# Changing a nanobody's interface with a DUF6504 protein

The target is a bacterial DUF6504 domain-containing protein.

Target sequence: MRREAIDEAVAVRADFHGGTVKPVAFRRRGREHRVVRVNAHWVDRSGRHPRFYFSVTAEDGDIYQLQLHAGDLVWWLDSVTLEG

Starting nanobody, numbered sequentially rather than by an antibody scheme: QVQLQESGGGLVQAGGSLRLSCAVSGSIFSNSDMDWYRQAPGKQRELVASLIRGGYTIYADSVKGRFTITRDNAKNTVYLQMNSLKPEDTAVYYCHALRLRTSPGSRVKAYWGQGTQVTVSS

A model of the two together, with the target as the first chain:
Amino acid sequence: MRREAIDEAVAVRADFHGGTVKPVAFRRRGREHRVVRVNAHWVDRSGRHPRFYFSVTAEDGDIYQLQLHAGDLVWWLDSVTLEG
Amino acid sequence: QVQLQESGGGLVQAGGSLRLSCAVSGSIFSNSDMDWYRQAPGKQRELVASLIRGGYTIYADSVKGRFTITRDNAKNTVYLQMNSLKPEDTAVYYCHALRLRTSPGSRVKAYWGQGTQVTVSS
């Protein structure tokens, strides 16, 4: 088990409902990763615009840290935690 | 300037318990996922426990059910409670923070403590 910093902008497909956002898939380097579980989420409101953070488990079993910056609507992949 | 400092290591008999602590500077603590790694002699450093912001925990299979990672936000401190210790848990234990992207110009950044020795005698 290891953690890697990624620090990349990524494309995310998300559901928006009732003022909430739920990532359902993301694409990185030509590969789609389907989200099978949102493990945790929180909001950082310390900056000029909020950042919405999501820890997700993808179909490959790896755990990804995603965030949405509300000011520009760009999603970032901050890190991955790998089983191997 | 020390940003992460481990304590609580030592010698313990098999079956015993220890609690490790990691004091973290406030600027790092508030924006990081917190981890414990260990490195035994002749082995690669391995991630044994992670506490994701928002409260989600991840454990290596070798420590599940025996180790518990927690945090105290008032003290900017992360703990590793280690129960039912085995000789194979003998290692230097490192606190690690992965600070997440938080503002324009910031990047994801890793911070390491200096390590604390845990020795489990049979």
């Amino acid at each position: 088990m290891r953690r890697e910093a990624i620090d990349e902008a990524v494309a995310v497909r998300a559901d928006f409902h009732g003022g909430t956002v739920k990532p359902v898939a993301f694409r990185r380097r030509g590969r789609e990763h389907r989200v099978v579980r949102v493990n945790a989420h929180w909001v950082d409101r310390s900056g000029r615009h909020p950042r919405f953070y999501f820890s997700v488990t993808a179909e490959d079993g790896d755990i990804y840290q995603l965030q949405l910056h509300a000011g520009d609507l760009v999603w970032w992949l901050d890190s991955v935690t790998l089983e191997g | 300037q020390v940003q992460l400092q481990e304590s609580g290591g030592g010698l313990v008999q098999a079956g015993g318990s220890l609690r490790l602590s990691c004091a973290v500077s406030g600027s790092i603590f508030s924006n990081s996922d917190m981890d414990w790694y260990r490195q035994a002699p002749g082995k690669q450093r391995e991630l044994v426990a992670s506490l994701i912001r928002g409260g989600y925990t991840i454990y290596a299979d070798s420590v599940k059910g025996r180790f518990t990672i927690t945090r105290d936000n008032a003290k900017n401190t992360v703990y590793l409670q280690m129960n039912s210790l085995k000789p194979e848990d003998t290692a230097v234990y490192y606190c690690h923070a992965l600070r997440l992207r938080t503002s324009p110009g910031s990047r994801v950044k890793a911070y390491w403590g200096q390590g604390t020795q845990v020795t489990v005698s049979s």

All structures and outcomes here come from computation, not from measurement.

## Design 1: Leu100Lys

Leu100Lys, in the binder's CDR3 loop, is predicted to weaken binding. Leucine rests against target Trp42, Tyr53, Gln65 and Asp78, whereas lysine keeps only Tyr53 and Gln65. In this setting, the flexible, charged side chain seems to cover the patch less well. Leucine stays.

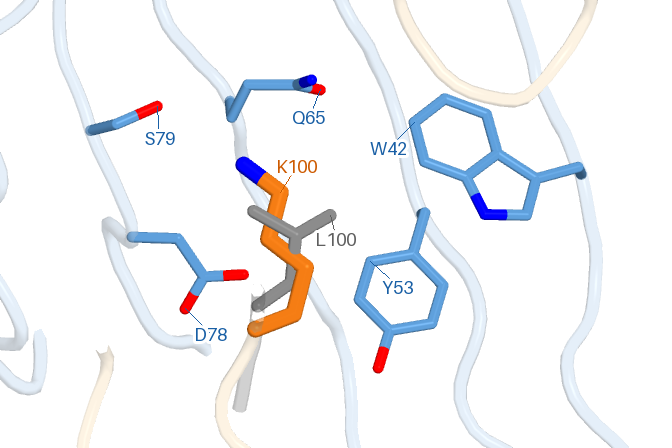
Leu100Lys, with the old side chain in gray, the new in orange, and target residues including Trp42, Tyr53 and Asp78 in blue. In every panel, a dashed line is a polar contact in that particular model; the description keeps to bonds found in a majority of the models.

## Design 2: Tyr56Ala

Tyr56Ala in CDR2 is predicted to weaken binding greatly. Tyrosine lies against target Asn39, while alanine only grazes Asn39 and Ala40. Binder Ile52 gains contact with target Trp42, and binder Leu100 loses target Gln65. A methyl group probably cannot replace the ring's broad surface.

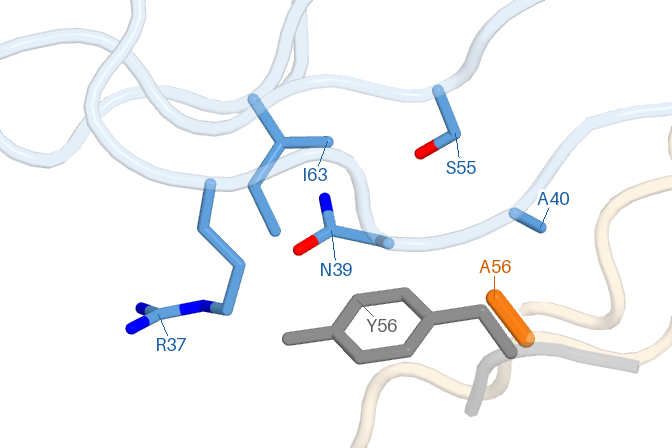
Tyr56Ala beside target Asn39, Ala40 and Ile63.

## Design 3: Ser50Tyr/Arg101His

Pairing Ser50Tyr in CDR2 with Arg101His in CDR3 weakens predicted binding. Position 50 trades a hydrogen bond to target Arg3 for packing against Arg3 and Thr81. Histidine replaces arginine's salt bridge to target Asp7 with a hydrogen bond and loses the backbone hydrogen bond with target Tyr53. Gains elsewhere, including a salt bridge from binder Arg53 to target Asp44, do not compensate. Either change could be responsible.

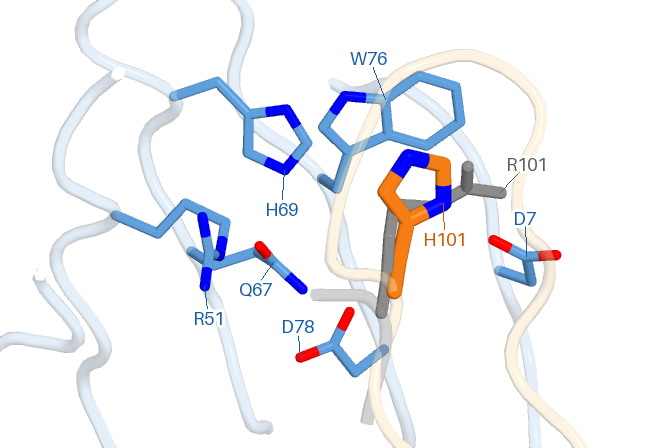
Arg101His among target Asp7, Gln67 and Trp76.

## Design 4: Asn31Asp/Arg101Leu

Asn31Asp/Arg101Leu is predicted to weaken binding. Asn31 in CDR1 only brushes target Asp44, but binder Arg101 engages target Asp7, Tyr53, Gln67 and Trp76. Neither replacement holds a steady contact. Losing arginine's charge and reach is a plausible cause, though the changes are not tested separately.

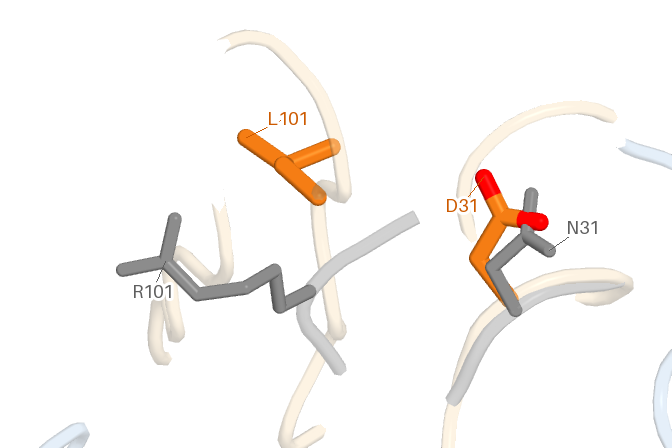
Asn31Asp/Arg101Leu, with the old binder overlaid on the new pose and no target residue near enough to draw.

## Design 5: Ile58Leu

Ile58Leu in CDR2 is predicted to strengthen binding. Both isomers touch target Met1, Ile63 and Thr81, and elsewhere binder Arg101 gains contact with target His69. Moving the side chain's branch may improve the fit to this largely nonpolar patch, although the local contacts do not show how. This becomes the best design so far.

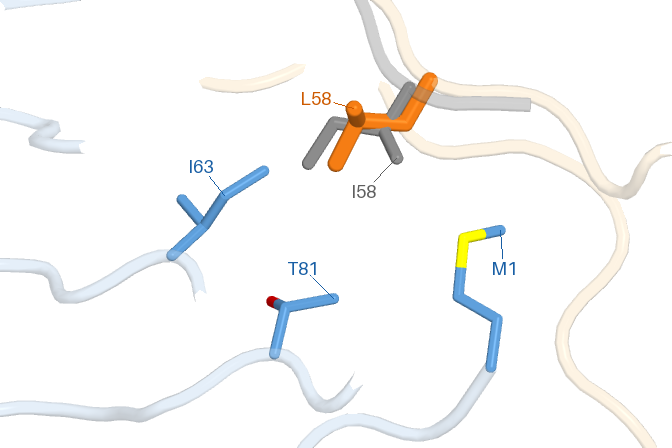
Ile58Leu against target Met1, Ile63 and Thr81.

## Design 6: Ser50Arg/Arg101Phe

With Ser50Arg/Arg101Phe, predicted binding weakens sharply. The binder cannot be placed reliably, so its new contacts are unknown. Chemistry suggests that arginine at position 50 could repel target Arg3, while phenylalanine cannot keep the salt bridge to target Asp7.

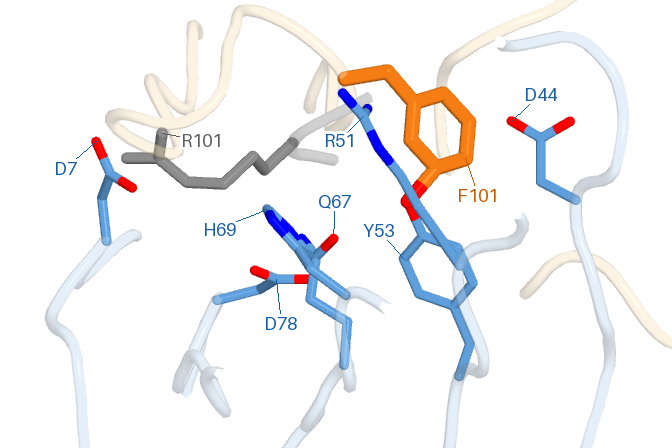
Arg101Phe with target Asp7, Tyr53, Gln67 and His69.

## Design 7: Arg53Thr

The CDR2 change Arg53Thr is predicted to weaken binding. Threonine touches target Trp42, as arginine does. Binder framework residue Leu47 gains a backbone hydrogen bond with target Met1, while binder Arg101 loses target His69. This exchange does not clearly explain the result, and the change is set aside.

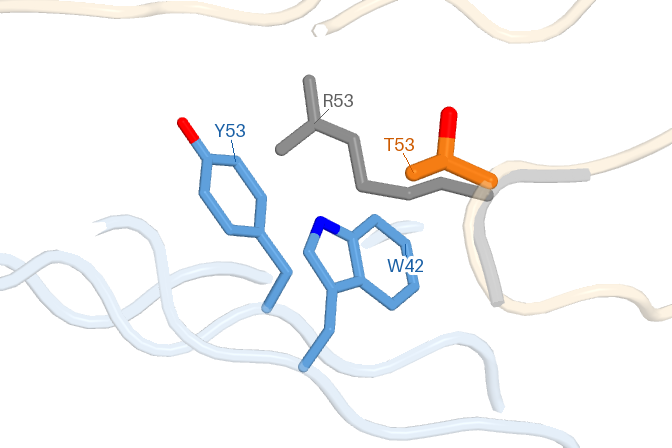
Arg53Thr near target Trp42 and Tyr53.

## Design 8: Leu100Trp

Leu100Trp weakens predicted binding. The large ring keeps leucine's contacts with target Tyr53, Gln65 and Asp78 and adds Trp42, and other binder residues gain packing too. However, binder Asp33 loses its hydrogen bond to target Gln65, and binder Arg101 leaves target His69. The added bulk may disturb its neighbors more than it helps.

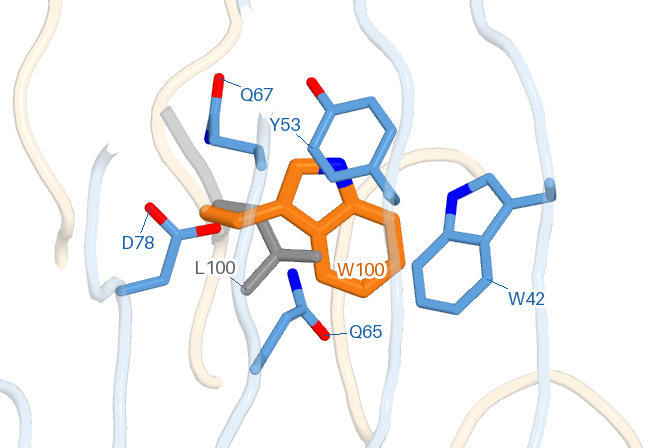
Leu100Trp among target Trp42, Tyr53, Gln65 and Asp78.

## Design 9: Arg53Thr/Val108Leu

Arg53Thr/Val108Leu is predicted to strengthen binding. Position 53 still touches target Trp42. In CDR3, leucine keeps valine's backbone hydrogen bond with target Asp7 and its packing against Asp7 and Asp78. Elsewhere, binder Leu47, Ile52 and Thr102 gain contacts, while Asp33, Leu98 and Leu100 lose some.

Because Arg53Thr alone fares worse, Val108Leu appears to supply the gain, at least alongside threonine, perhaps through a closer fit. Both changes carry forward.

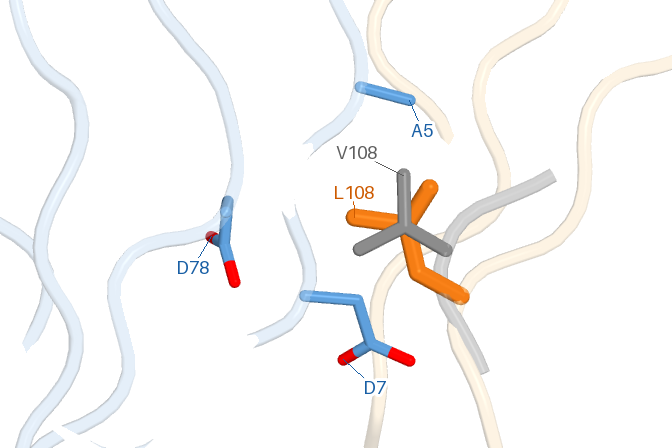
Val108Leu beside target Ala5, Asp7 and Asp78.

## Design 10: Ser50Arg/Leu100Phe

Ser50Arg/Leu100Phe is predicted to weaken binding substantially. Arginine forms hydrogen bonds to target Ser79 and Thr81, but puts a positive charge beside target Arg3, serine's former partner. Phenylalanine keeps target Tyr53 and Asp78 and adds Gln65, which loses its hydrogen bond with binder Asp33. Charge repulsion is a likely contributor, though the larger ring may share the cost.

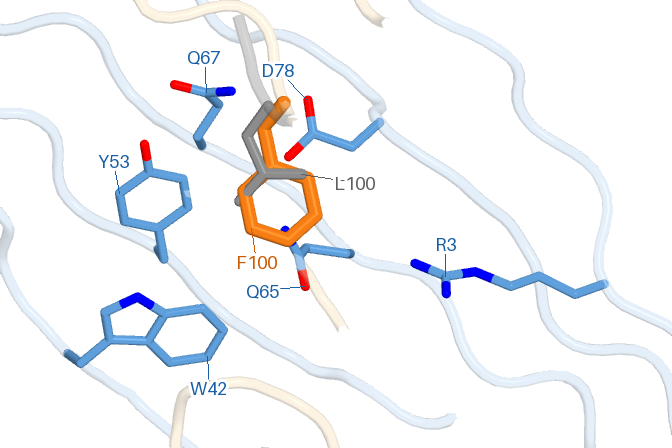
Leu100Phe with target Tyr53, Gln65 and Asp78.

## Design 11: Tyr56Val/Leu98Phe

For Tyr56Val/Leu98Phe, the prediction is weaker binding. Valine still touches target Asn39. In CDR3, phenylalanine presses against target Arg3, Glu4, Ala5 and Ser79, a surface leucine hardly reaches. Binder Asp33 regains a salt bridge to target Arg3, but hydrogen bonds from binder Ser50 to Arg3 and from Asp33 to target Gln65 disappear. Extra packing may come at the expense of polar contacts, though neither change is isolated.

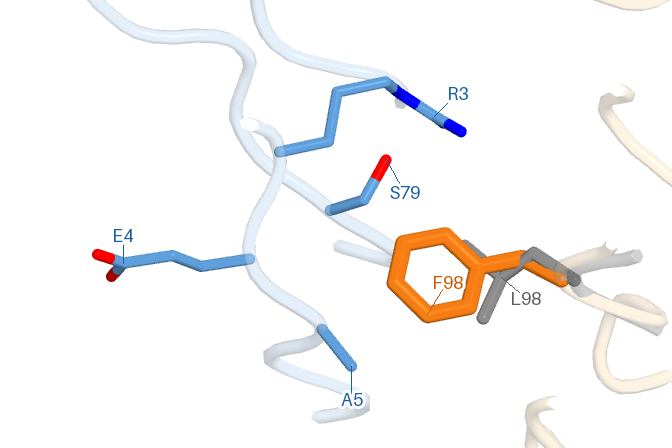
Leu98Phe against target Arg3, Glu4, Ala5 and Ser79.

## Design 12: Gly54Asp/Tyr56Lys

The CDR2 pair Gly54Asp/Tyr56Lys greatly weakens predicted binding. Beforehand, glycine skims target Trp42 and tyrosine rests on target Asn39; afterward, no dependable pose emerges. Replacing glycine may strain the loop, and lysine lacks tyrosine's flat ring, but both explanations are inferences.

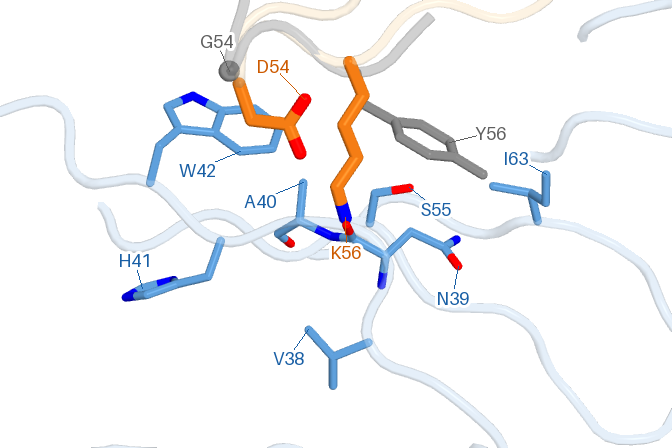
Gly54Asp/Tyr56Lys overlaid on the earlier design's pose, near target Asn39, Ala40 and Trp42.

## Design 13: Leu100Asp

Leu100Asp is predicted to weaken binding severely. Leucine sits against target Tyr53 and Asp78, whereas the variant's placement is too uncertain to assign contacts. Aspartate offers less nonpolar surface and would probably be repelled by Asp78.

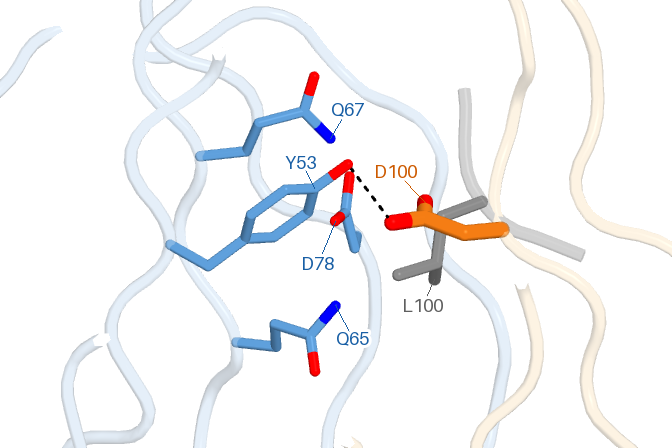
Leu100Asp with target Tyr53, Gln65, Gln67 and Asp78.

## Design 14: Leu100Lys

Leu100Lys, now made on the best design so far, leaves predicted binding about the same. Unlike in Design 1, lysine keeps all of leucine's partners, here target Tyr53 and Asp78, and binder Asp33 regains its salt bridge to target Arg3. The cost of a change can evidently depend on the surrounding sequence. Leucine is retained.

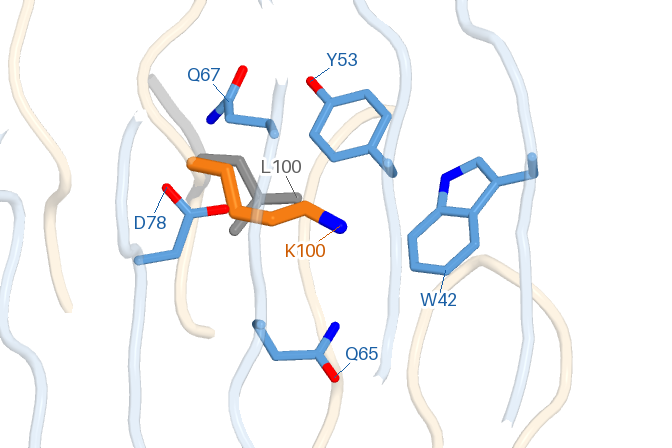
Leu100Lys among target Trp42, Tyr53 and Asp78.

## Design 15: Asn31Ser

Asn31Ser makes little difference to predicted binding. Asparagine only grazes target Asp44 and Tyr53, and serine has no lasting contact, so there seems to be little to lose at this edge of the interface. The change is not kept.

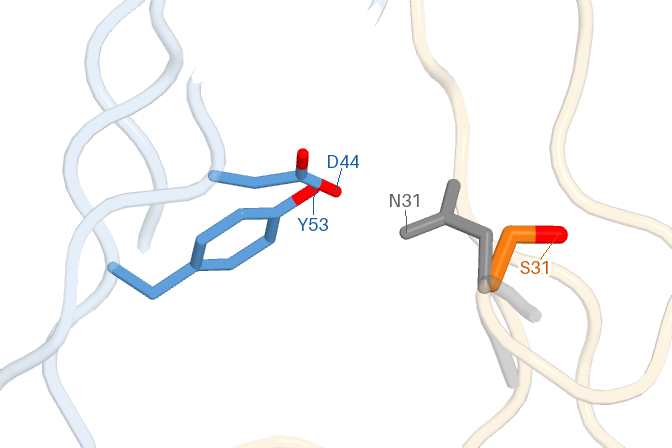
Asn31Ser near target Asp44 and Tyr53.

## Design 16: Ile52Leu

Ile52Leu in CDR2 is predicted to strengthen binding. Either isomer rests on target Trp42, but binder Thr53 now hydrogen-bonds to that tryptophan instead of packing against it. Binder Tyr56 and Leu98 gain contact with target Ala40 and Ala5, respectively, while binder Leu58 loses target Thr81. Leucine's shape may let its neighbors settle more favorably. The change carries forward.

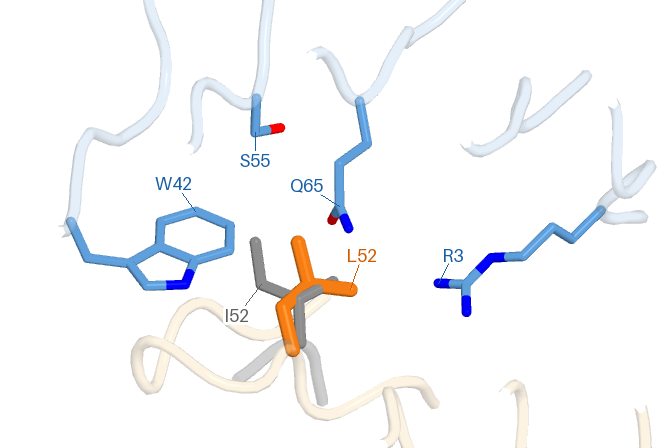
Ile52Leu beside target Trp42, Ser55 and Gln65.

## Design 17: Ser50Asp

With Ser50Asp, predicted binding is essentially unchanged. Serine's hydrogen bond to target Arg3 becomes a salt bridge, and binder Asp33 also pairs with Arg3, while packing against target Arg2 and Ala5 is lost. With binder Asp35 already beside Arg3, crowding and desolvating another acid may cancel the attraction. Serine stays.

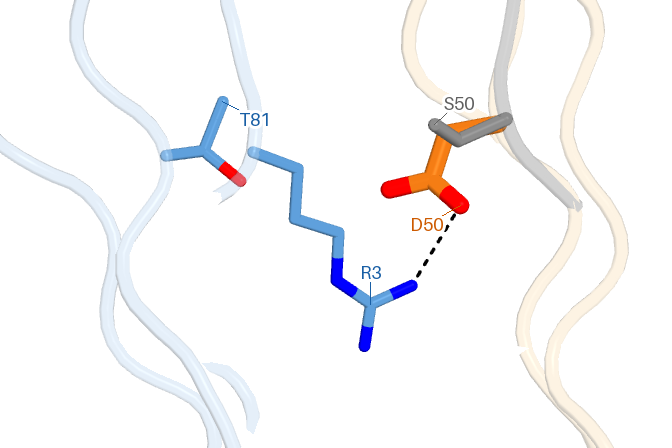
Ser50Asp near target Arg3 and Thr81.

## The final design and what the target favors

Design 16 is the best overall, carrying Ile52Leu/Arg53Thr/Ile58Leu/Val108Leu. It is predicted to bind far more strongly than the starting nanobody, with a confidently modelled interface.

Final sequence: QVQLQESGGGLVQAGGSLRLSCAVSGSIFSNSDMDWYRQAPGKQRELVASLLTGGYTLYADSVKGRFTITRDNAKNTVYLQMNSLKPEDTAVYYCHALRLRTSPGSRLKAYWGQGTQVTVSS

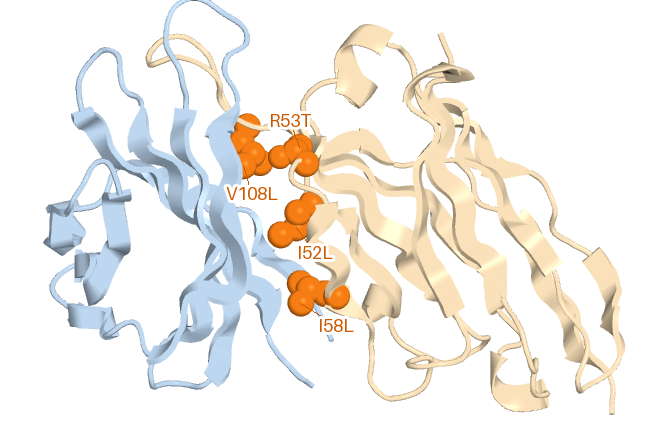
The final complex, with the target pale blue, the binder pale orange and the changed side chains as orange spheres.

The predictions favor a binder that complements the target's charges. Binder Asp35 and Ser50 hold target Arg3, binder Asp33 hydrogen-bonds to target Gln65, and binder Arg101 pairs with target Asp7 while lying against His69 and Trp76. Position 50 suits a small polar or acidic side chain. Every design with a bulky residue there, or without Arg101, fares worse, although each carries a second change.

Around these polar contacts, the predictions favor modest reshaping of nonpolar side chains: leucine at binder position 52 against target Trp42, at 58 near target Met1 and Ile63, and at 108 along target Asp7 and Asp78. Binder position 56 does best with tyrosine over target Asn39 and Ala40. Position 100 suits leucine, with lysine tolerated in the later sequence.

The predictions argue against trimming binder Tyr56, putting aspartate or a large ring at position 100, and, less certainly, placing positive charge beside target Arg3. They favor a well-fitted side chain over one that simply touches more of the target.